The target was the crossover junction endodeoxyribonuclease RuvC from an unclassified Candidatus Saccharibacteria, possibly a single domain of it, with the sequence: MKIIGIDPGTGILGFGVIEVLPSKPMRMISAGVIRTPANTPLEDRLVEIYNGLREIIGETNPEVMSIEKLFFAQNVTTAISVSHARGVAMLAGKQASLTIAEYTPLQIKQTLTGYGKADKKQMQEMVKLQLGLSVIPKPDDAADGLAAAITYHLMNRLN

The starting design was a minibinder of 94 residues: DLPPRAYEFASREGEPWLELDGELRRVEVSVLARVGPRQVDPDGDLLAVRVRARVYDKDGDLLSTIFEVIPLTAAQLALDPDEFARLVAEEILQ

This is the structural model for those sequences.
Amino acid sequence: MKIIGIDPGTGILGFGVIEVLPSKPMRMISAGVIRTPANTPLEDRLVEIYNGLREIIGETNPEVMSIEKLFFAQNVTTAISVSHARGVAMLAGKQASLTIAEYTPLQIKQTLTGYGKADKKQMQEMVKLQLGLSVIPKPDDAADGLAAAITYHLMNRLN
Amino acid sequence: DLPPRAYEFASREGEPWLELDGELRRVEVSVLARVGPRQVDPDGDLLAVRVRARVYDKDGDLLSTIFEVIPLTAAQLALDPDEFARLVAEEILQ
Repeated sequence: MKIIGIDPGTGILGFGVIEVLPSKPMRMISAGVIRTPANTPLEDRLVEIYNGLREIIGETNPEVMSIEKLFFAQNVTTAISVSHARGVAMLAGKQASLTIAEYTPLQIKQTLTGYGKADKKQMQEMVKLQLGLSVIPKPDDAADGLAAAITYHLMNRLN
Repeated sequence: DLPPRAYEFASREGEPWLELDGELRRVEVSVLARVGPRQVDPDGDLLAVRVRARVYDKDGDLLSTIFEVIPLTAAQLALDPDEFARLVAEEILQ
């Protein structure tokens, strides 16, 4: 089973794809970002997010999309930007017949570290540990995508 | 739904070895499509192109994938594959 995790944003959208096999540790298949220029119209940026997601979904053929849920925003502009990217990502996932799962930042932190207020470095170390990586993918948004994917696996391996 | 000339740029691929953050990396660069209208730059025609960069470690393991839309001139698009890939990789990975 392959899981694509999404850290949504219009300027930078992070993604991480993991593979989970019975009785084997989960492993990273792909991780990266989709960047869009700030000086282009929003609708064009959303097209590029969609096209990039279609590309990675086609390349890795996941069954699940795990996407970070907007819980609390520090400002309205960021919340709106994240919401546009979330909508495009969910559309791309649904059109590819992926199961869509959503987790809050608190759920992701609690699941990976056991601590809901884990900082970025603690989260990245747990991503490295869970996937057996020597180097965390950059930019940091790629690691956040991986964290969302790992969260789905850990939350759903019960039973 | 692809543009009529989407794959004209697919032949502009290169896989240079580059030093990124003090480590030797192989970077696969592909032009995936021309996006948006052609724009004119005083120094020449400017094309907005969608690119994909895949960064591999020295053992051939994929480390990251970056999709980006960047402006390129016709002269830049006509570079030799390894020169083109180095130009694009430095633009989006630096």

The site centred on an exposed strand of the target and the helix beside it. The binder's fifth strand paired with the target's strand through backbone hydrogen bonds, from Thr65 to Ala31 and Val33 and from Phe67 to Val33 and Arg35. On the binder's fourth strand, Arg50, Arg52 and Arg54 formed salt bridges with the target helix, at Glu48, Glu55 and Glu59. Every structure and every effect on binding described here came from computation, and none was measured.

The first design had methionine in place of the binder's Arg54, which had formed a salt bridge with the target's Glu59. Against the target, the methionine form was predicted to perform on a par with the working design, at this stage the starting sequence, and it was not kept. Met54 made no lasting contact. The bridge thus appeared dispensable, perhaps because the binder's Arg52 also reached Glu59.

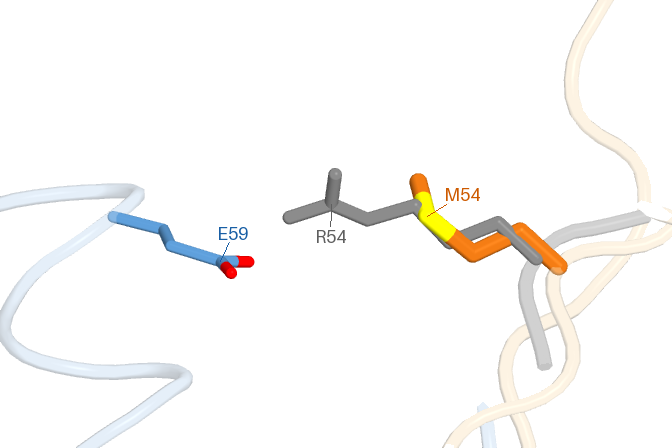
Methionine in place of the binder's Arg54, near the target's Glu59, with the old side chain in gray, the new one in orange and target residues in blue. In every panel, a dashed line is a polar contact in that particular model; a bond that most other predictions lack is treated as absent in the text.

Valine was next put in place of Leu63, a fifth-strand residue that only grazed the target's Met28 and Pro137. As a result, predicted affinity was neither gained nor lost, and leucine stayed. Val63 brushed the target's Ala31, Val135 and Pro137. Although its β-branched side chain suits a strand, it seemed only to exchange one marginal set of contacts for another.

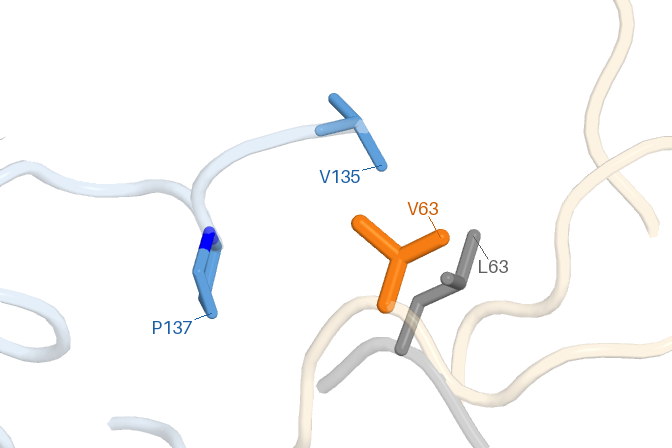
Valine in place of the binder's Leu63, with the target's Val135 and Pro137.

Another design had methionine in place of the same loosely engaged Leu63. The prediction flagged it as probably indistinguishable from the working design, which was retained. Met63 lay lightly against the same target residues as valine had, suggesting that a longer, more flexible chain found no pocket to fill there.

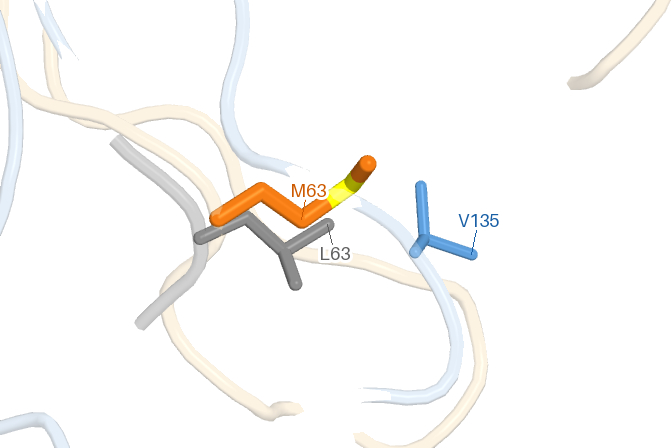
Methionine in place of the binder's Leu63, with the target's Val135.

In the adjoining loop, methionine was tried in place of Leu62, which skimmed the target's Met28, Ile29 and Ser30. Modelled binding stayed put, and the replacement was dropped. Met62 remained in faint contact with Met28 and Ile29, so one flexible nonpolar side chain apparently served much like another.

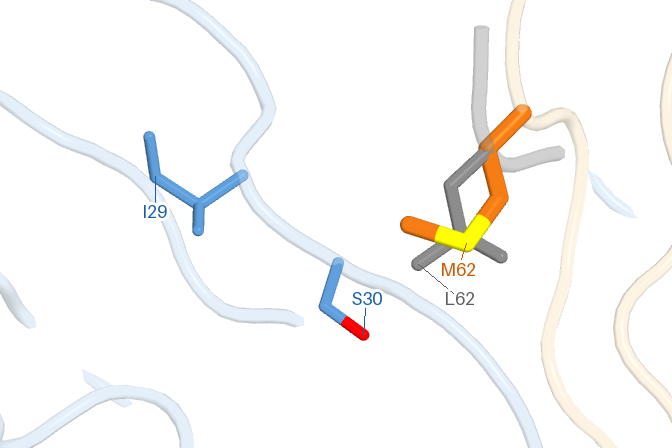
Methionine in place of the binder's Leu62, with the target's Ile29 and Ser30.

Glycine was then put in place of Phe67, which, besides its part in the strand pairing, packed against the target's Phe15, Ile34 and Glu55. For the glycine variant, the predicted strength of binding shrank sharply, and phenylalanine was kept. The complex could not be modelled with confidence, so no new contacts could be assigned. Glycine removes the whole ring and is a poor strand former, and it may have cost both the hydrophobic packing and the regular backbone needed for pairing.

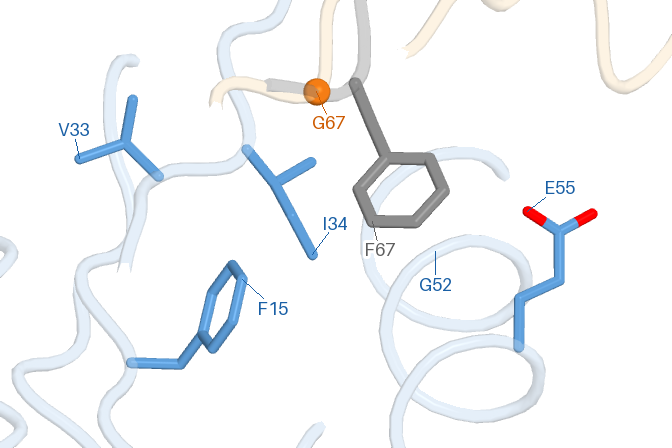
Glycine in place of the binder's Phe67, with the target's Phe15, Val33, Ile34, Gly52 and Glu55.

The following design had glutamine in place of Ile92, a residue of the binder's second helix whose backbone was hydrogen-bonded to the target's Arg35. The glutamine form was predicted to perform worse than the working design and was discarded. No reliable binding arrangement emerged. Since glutamine offers the same backbone groups, the original contact did not explain the result; a polar side chain may have disturbed the packing of the binder's own helix.

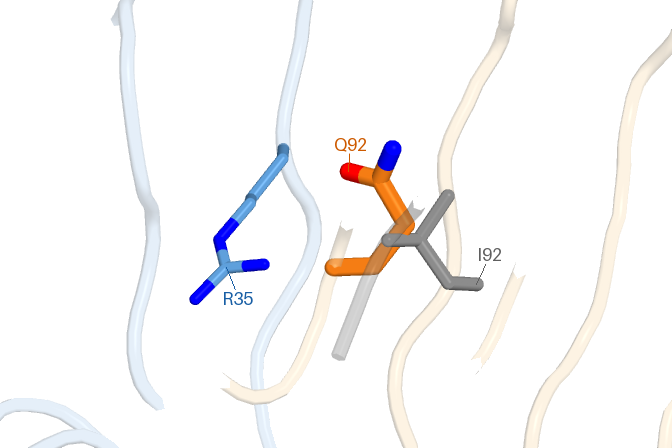
Glutamine in place of the binder's Ile92, with the target's Arg35.

Back on the pairing strand, valine was put in place of Ile66, which rested on the target's Val33. Computed affinity was neither gained nor lost as a result, and isoleucine remained. Val66 still packed against Val33, while the binder's Leu62 settled against the target's Ser30. Both isoleucine and valine are β-branched and nonpolar, and the extra carbon of isoleucine seemed unnecessary.

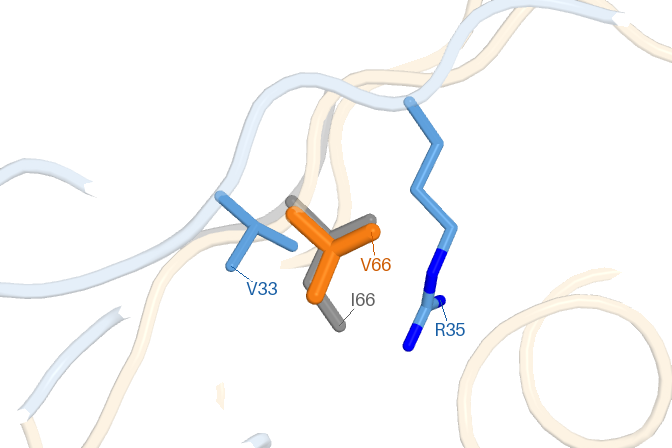
Valine in place of the binder's Ile66, with the target's Val33 and Arg35.

Proline was then tried in place of Ile92, the helix residue whose backbone met the target's Arg35. This design was flagged as probably indistinguishable from the working design in predicted binding, and was not adopted. Pro92 had no persistent contact with the target, implying that the hydrogen bond was not essential. Proline is largely nonpolar and may do little harm so near the chain's end, which could be why it was tolerated where glutamine was not.

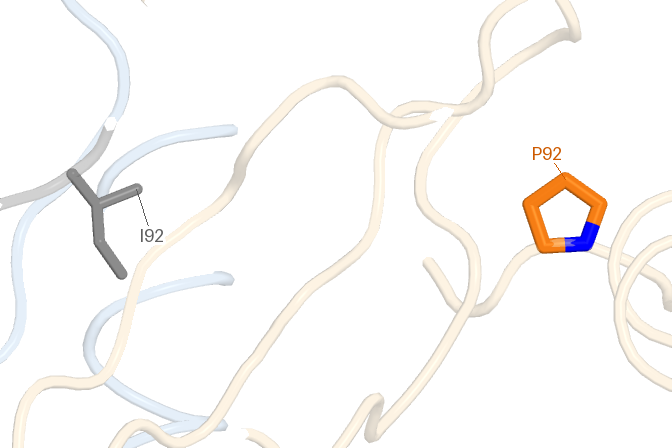
Proline in place of the binder's Ile92, with the old binder laid onto the new pose and no target residue close enough to be drawn.

The next design had histidine in place of Arg52, which formed salt bridges with both Glu55 and Glu59 of the target helix. Predicted binding went down, and arginine was retained. The position of the binder became too uncertain for contacts to be read. Histidine is shorter and mostly uncharged at neutral pH, so it probably could neither span these glutamates nor balance their charge. Of the neighbouring arginines at 52 and 54, the former appeared to matter more.

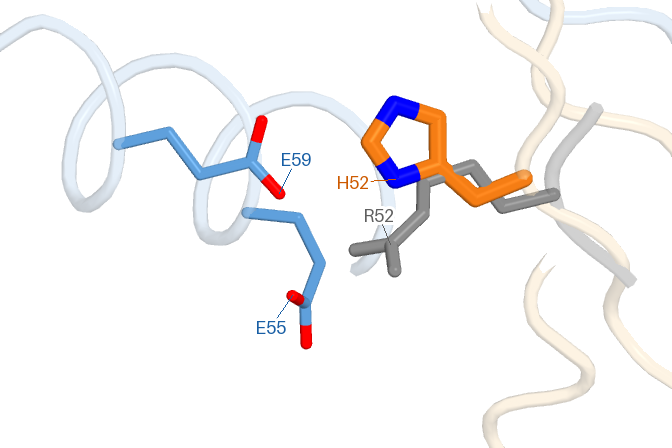
Histidine in place of the binder's Arg52, with the target's Glu55 and Glu59.

Asparagine was put in place of Phe67, whose ring lay against the target's Phe15, Ile34 and Glu55. For this variant, the expected strength of binding shrank, though less severely than with glycine, and the working design stood. Again there was no trustworthy model of the complex. A small polar amide is a poor match for a largely hydrophobic patch, and the two replacements together suggested that this position needed nonpolar bulk.

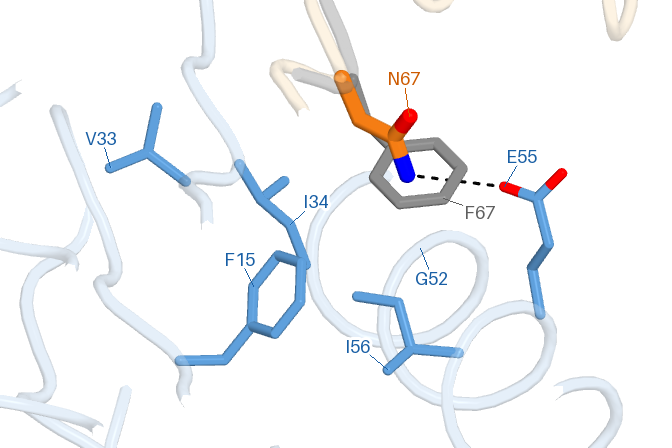
Asparagine in place of the binder's Phe67, with the target's Phe15, Val33, Ile34, Gly52, Glu55 and Ile56.

Histidine was also examined in place of Leu63, with its slight contacts to the target's Met28 and Pro137. The histidine form was predicted to perform on a par with the working design and was not carried forward. His63 packed against the target's Val135 and Pro137, and the binder's Leu62 against Ser30. Closer contact brought no evident benefit, and position 63 seemed indifferent among the side chains tried.

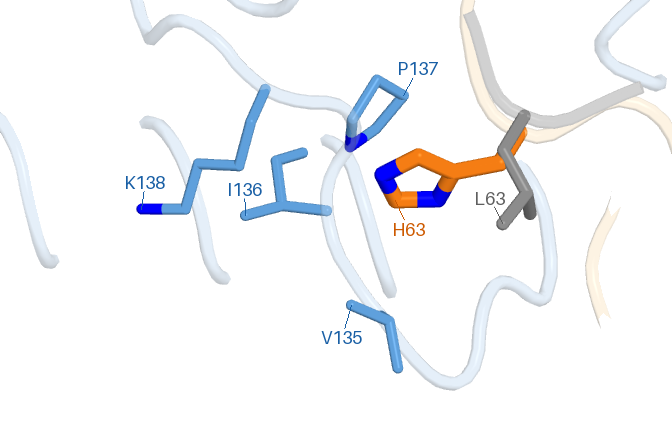
Histidine in place of the binder's Leu63, with the target's Val135, Ile136, Pro137 and Lys138.

A further design had tyrosine in place of Leu62, the loop residue in glancing contact with the target's Met28, Ile29 and Ser30. As a result, a large amount of predicted affinity was gained, and this became the working design. Tyr62 packed against Met28 and Ser30 and formed hydrogen bonds with Ser30 and the backbone of Ala31. A rigid ring bearing a hydroxyl probably suited this partly polar strand edge, offering a broad surface and polar bonds that leucine and methionine side chains could not.

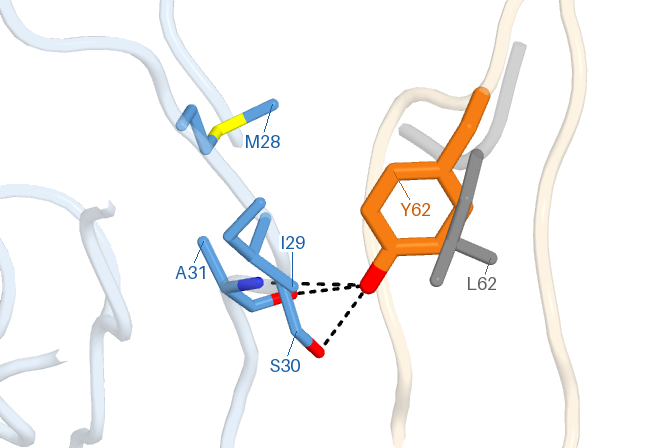
Tyrosine in place of the binder's Leu62, with the target's Met28, Ile29, Ser30 and Ala31.

With Tyr62 retained, aspartate was put in place of Glu68, which packed against the target's Arg35 and formed a salt bridge with it. The prediction flagged this design as probably binding more tightly, and it became the working design. Asp68 kept the salt bridge, with less packing at this stage. Elsewhere, the binder's Phe67 gained contact with the target's Ile56, while the binder's Leu32 lost contact with Glu55. The shorter acid may have held the charge pair with less flexibility and let the neighbouring ring seat more fully.

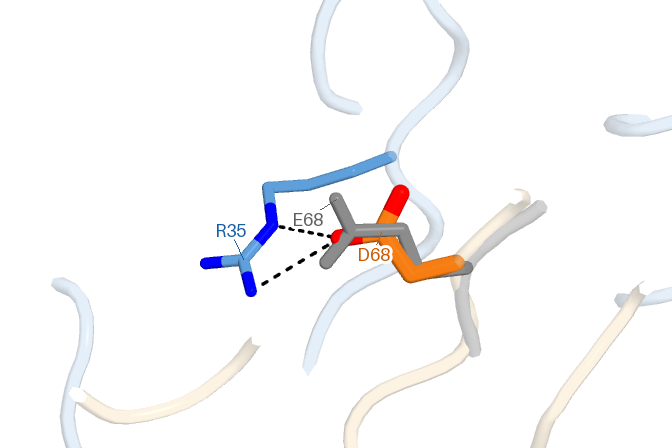
Aspartate in place of the binder's Glu68, with the target's Arg35.

Methionine was next tried in place of the binder's Gln39, a loop residue with no regular target contact. Computed binding stayed put, and glutamine was kept. Met39 merely grazed the target's Asn39, a polar loop residue that presumably offered little to a hydrophobic side chain.

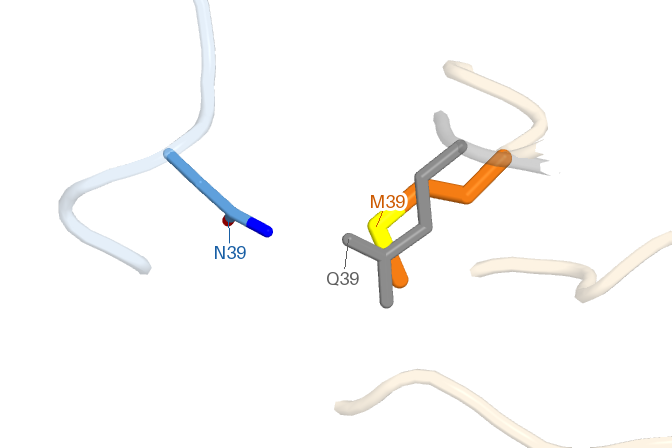
Methionine in place of the binder's Gln39, with the target's Asn39.

Near the binder's amino terminus, proline was put in place of Glu8, another loop residue without a stable target contact. For the proline variant, the predicted strength of binding grew, and it was carried forward as the working design. Pro8 itself stayed clear of the target, but the residues before it engaged the target helix: Arg5 packed against Glu59, Ala6 against Asn51, and the backbone of Tyr7 hydrogen-bonded to Glu55. Proline may have stiffened the segment in a favourable conformation, and removing a negative charge may also have eased its approach to the acidic helix.

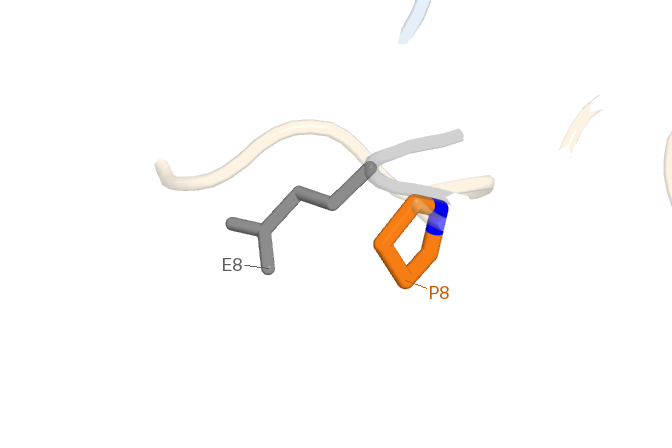
Proline in place of the binder's Glu8, with no target residue close enough to be drawn.

Methionine was then put in place of the binder's Pro37, which lay in a loop and held no consistent contact with the target. The methionine form was predicted to perform on a par with the working design and was not adopted. Met37 likewise found no partner, and the binder's Arg50 lost a hydrogen bond to the backbone of the target's Arg35. Neither that bond nor the rigidity of this proline appeared critical.

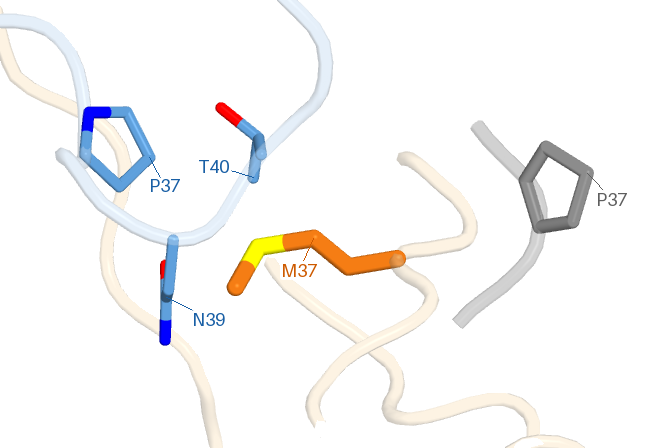
Methionine in place of the binder's Pro37, with the old binder laid onto the new pose, near the target's Pro37, Asn39 and Thr40.

The best design overall combined tyrosine in place of Leu62, aspartate in place of Glu68 and proline in place of Glu8. It was predicted to bind far better than the starting design, with a confidently modelled interface, and its sequence was: DLPPRAYPFASREGEPWLELDGELRRVEVSVLARVGPRQVDPDGDLLAVRVRARVYDKDGDYLSTIFDVIPLTAAQLALDPDEFARLVAEEILQ

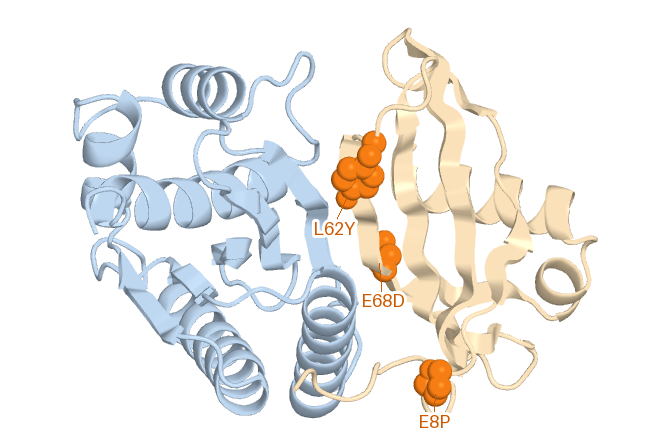
The whole final complex, with the target in pale blue, the binder in pale orange and the side chains that differ from the start as orange spheres.

Taken together, the predictions favoured a binder that paired with the target's strand from Ala31 to Arg35 and anchored that pairing with a large hydrophobic side chain, here Phe67, against the target's Phe15, Ile34 and Ile56. On either side, they favoured a hydrogen-bonding aromatic at binder position 62, facing Met28, Ser30 and Ala31, and a short acid at 68, facing Arg35. The acidic target helix was best met by a long, positively charged side chain at 52 and by the amino-terminal segment, with proline at 8. Binder positions 37, 39, 54, 63 and 66 tolerated the replacements tried, without predicted benefit. The choices to avoid were small or polar residues at 67, histidine at 52 and glutamine at 92.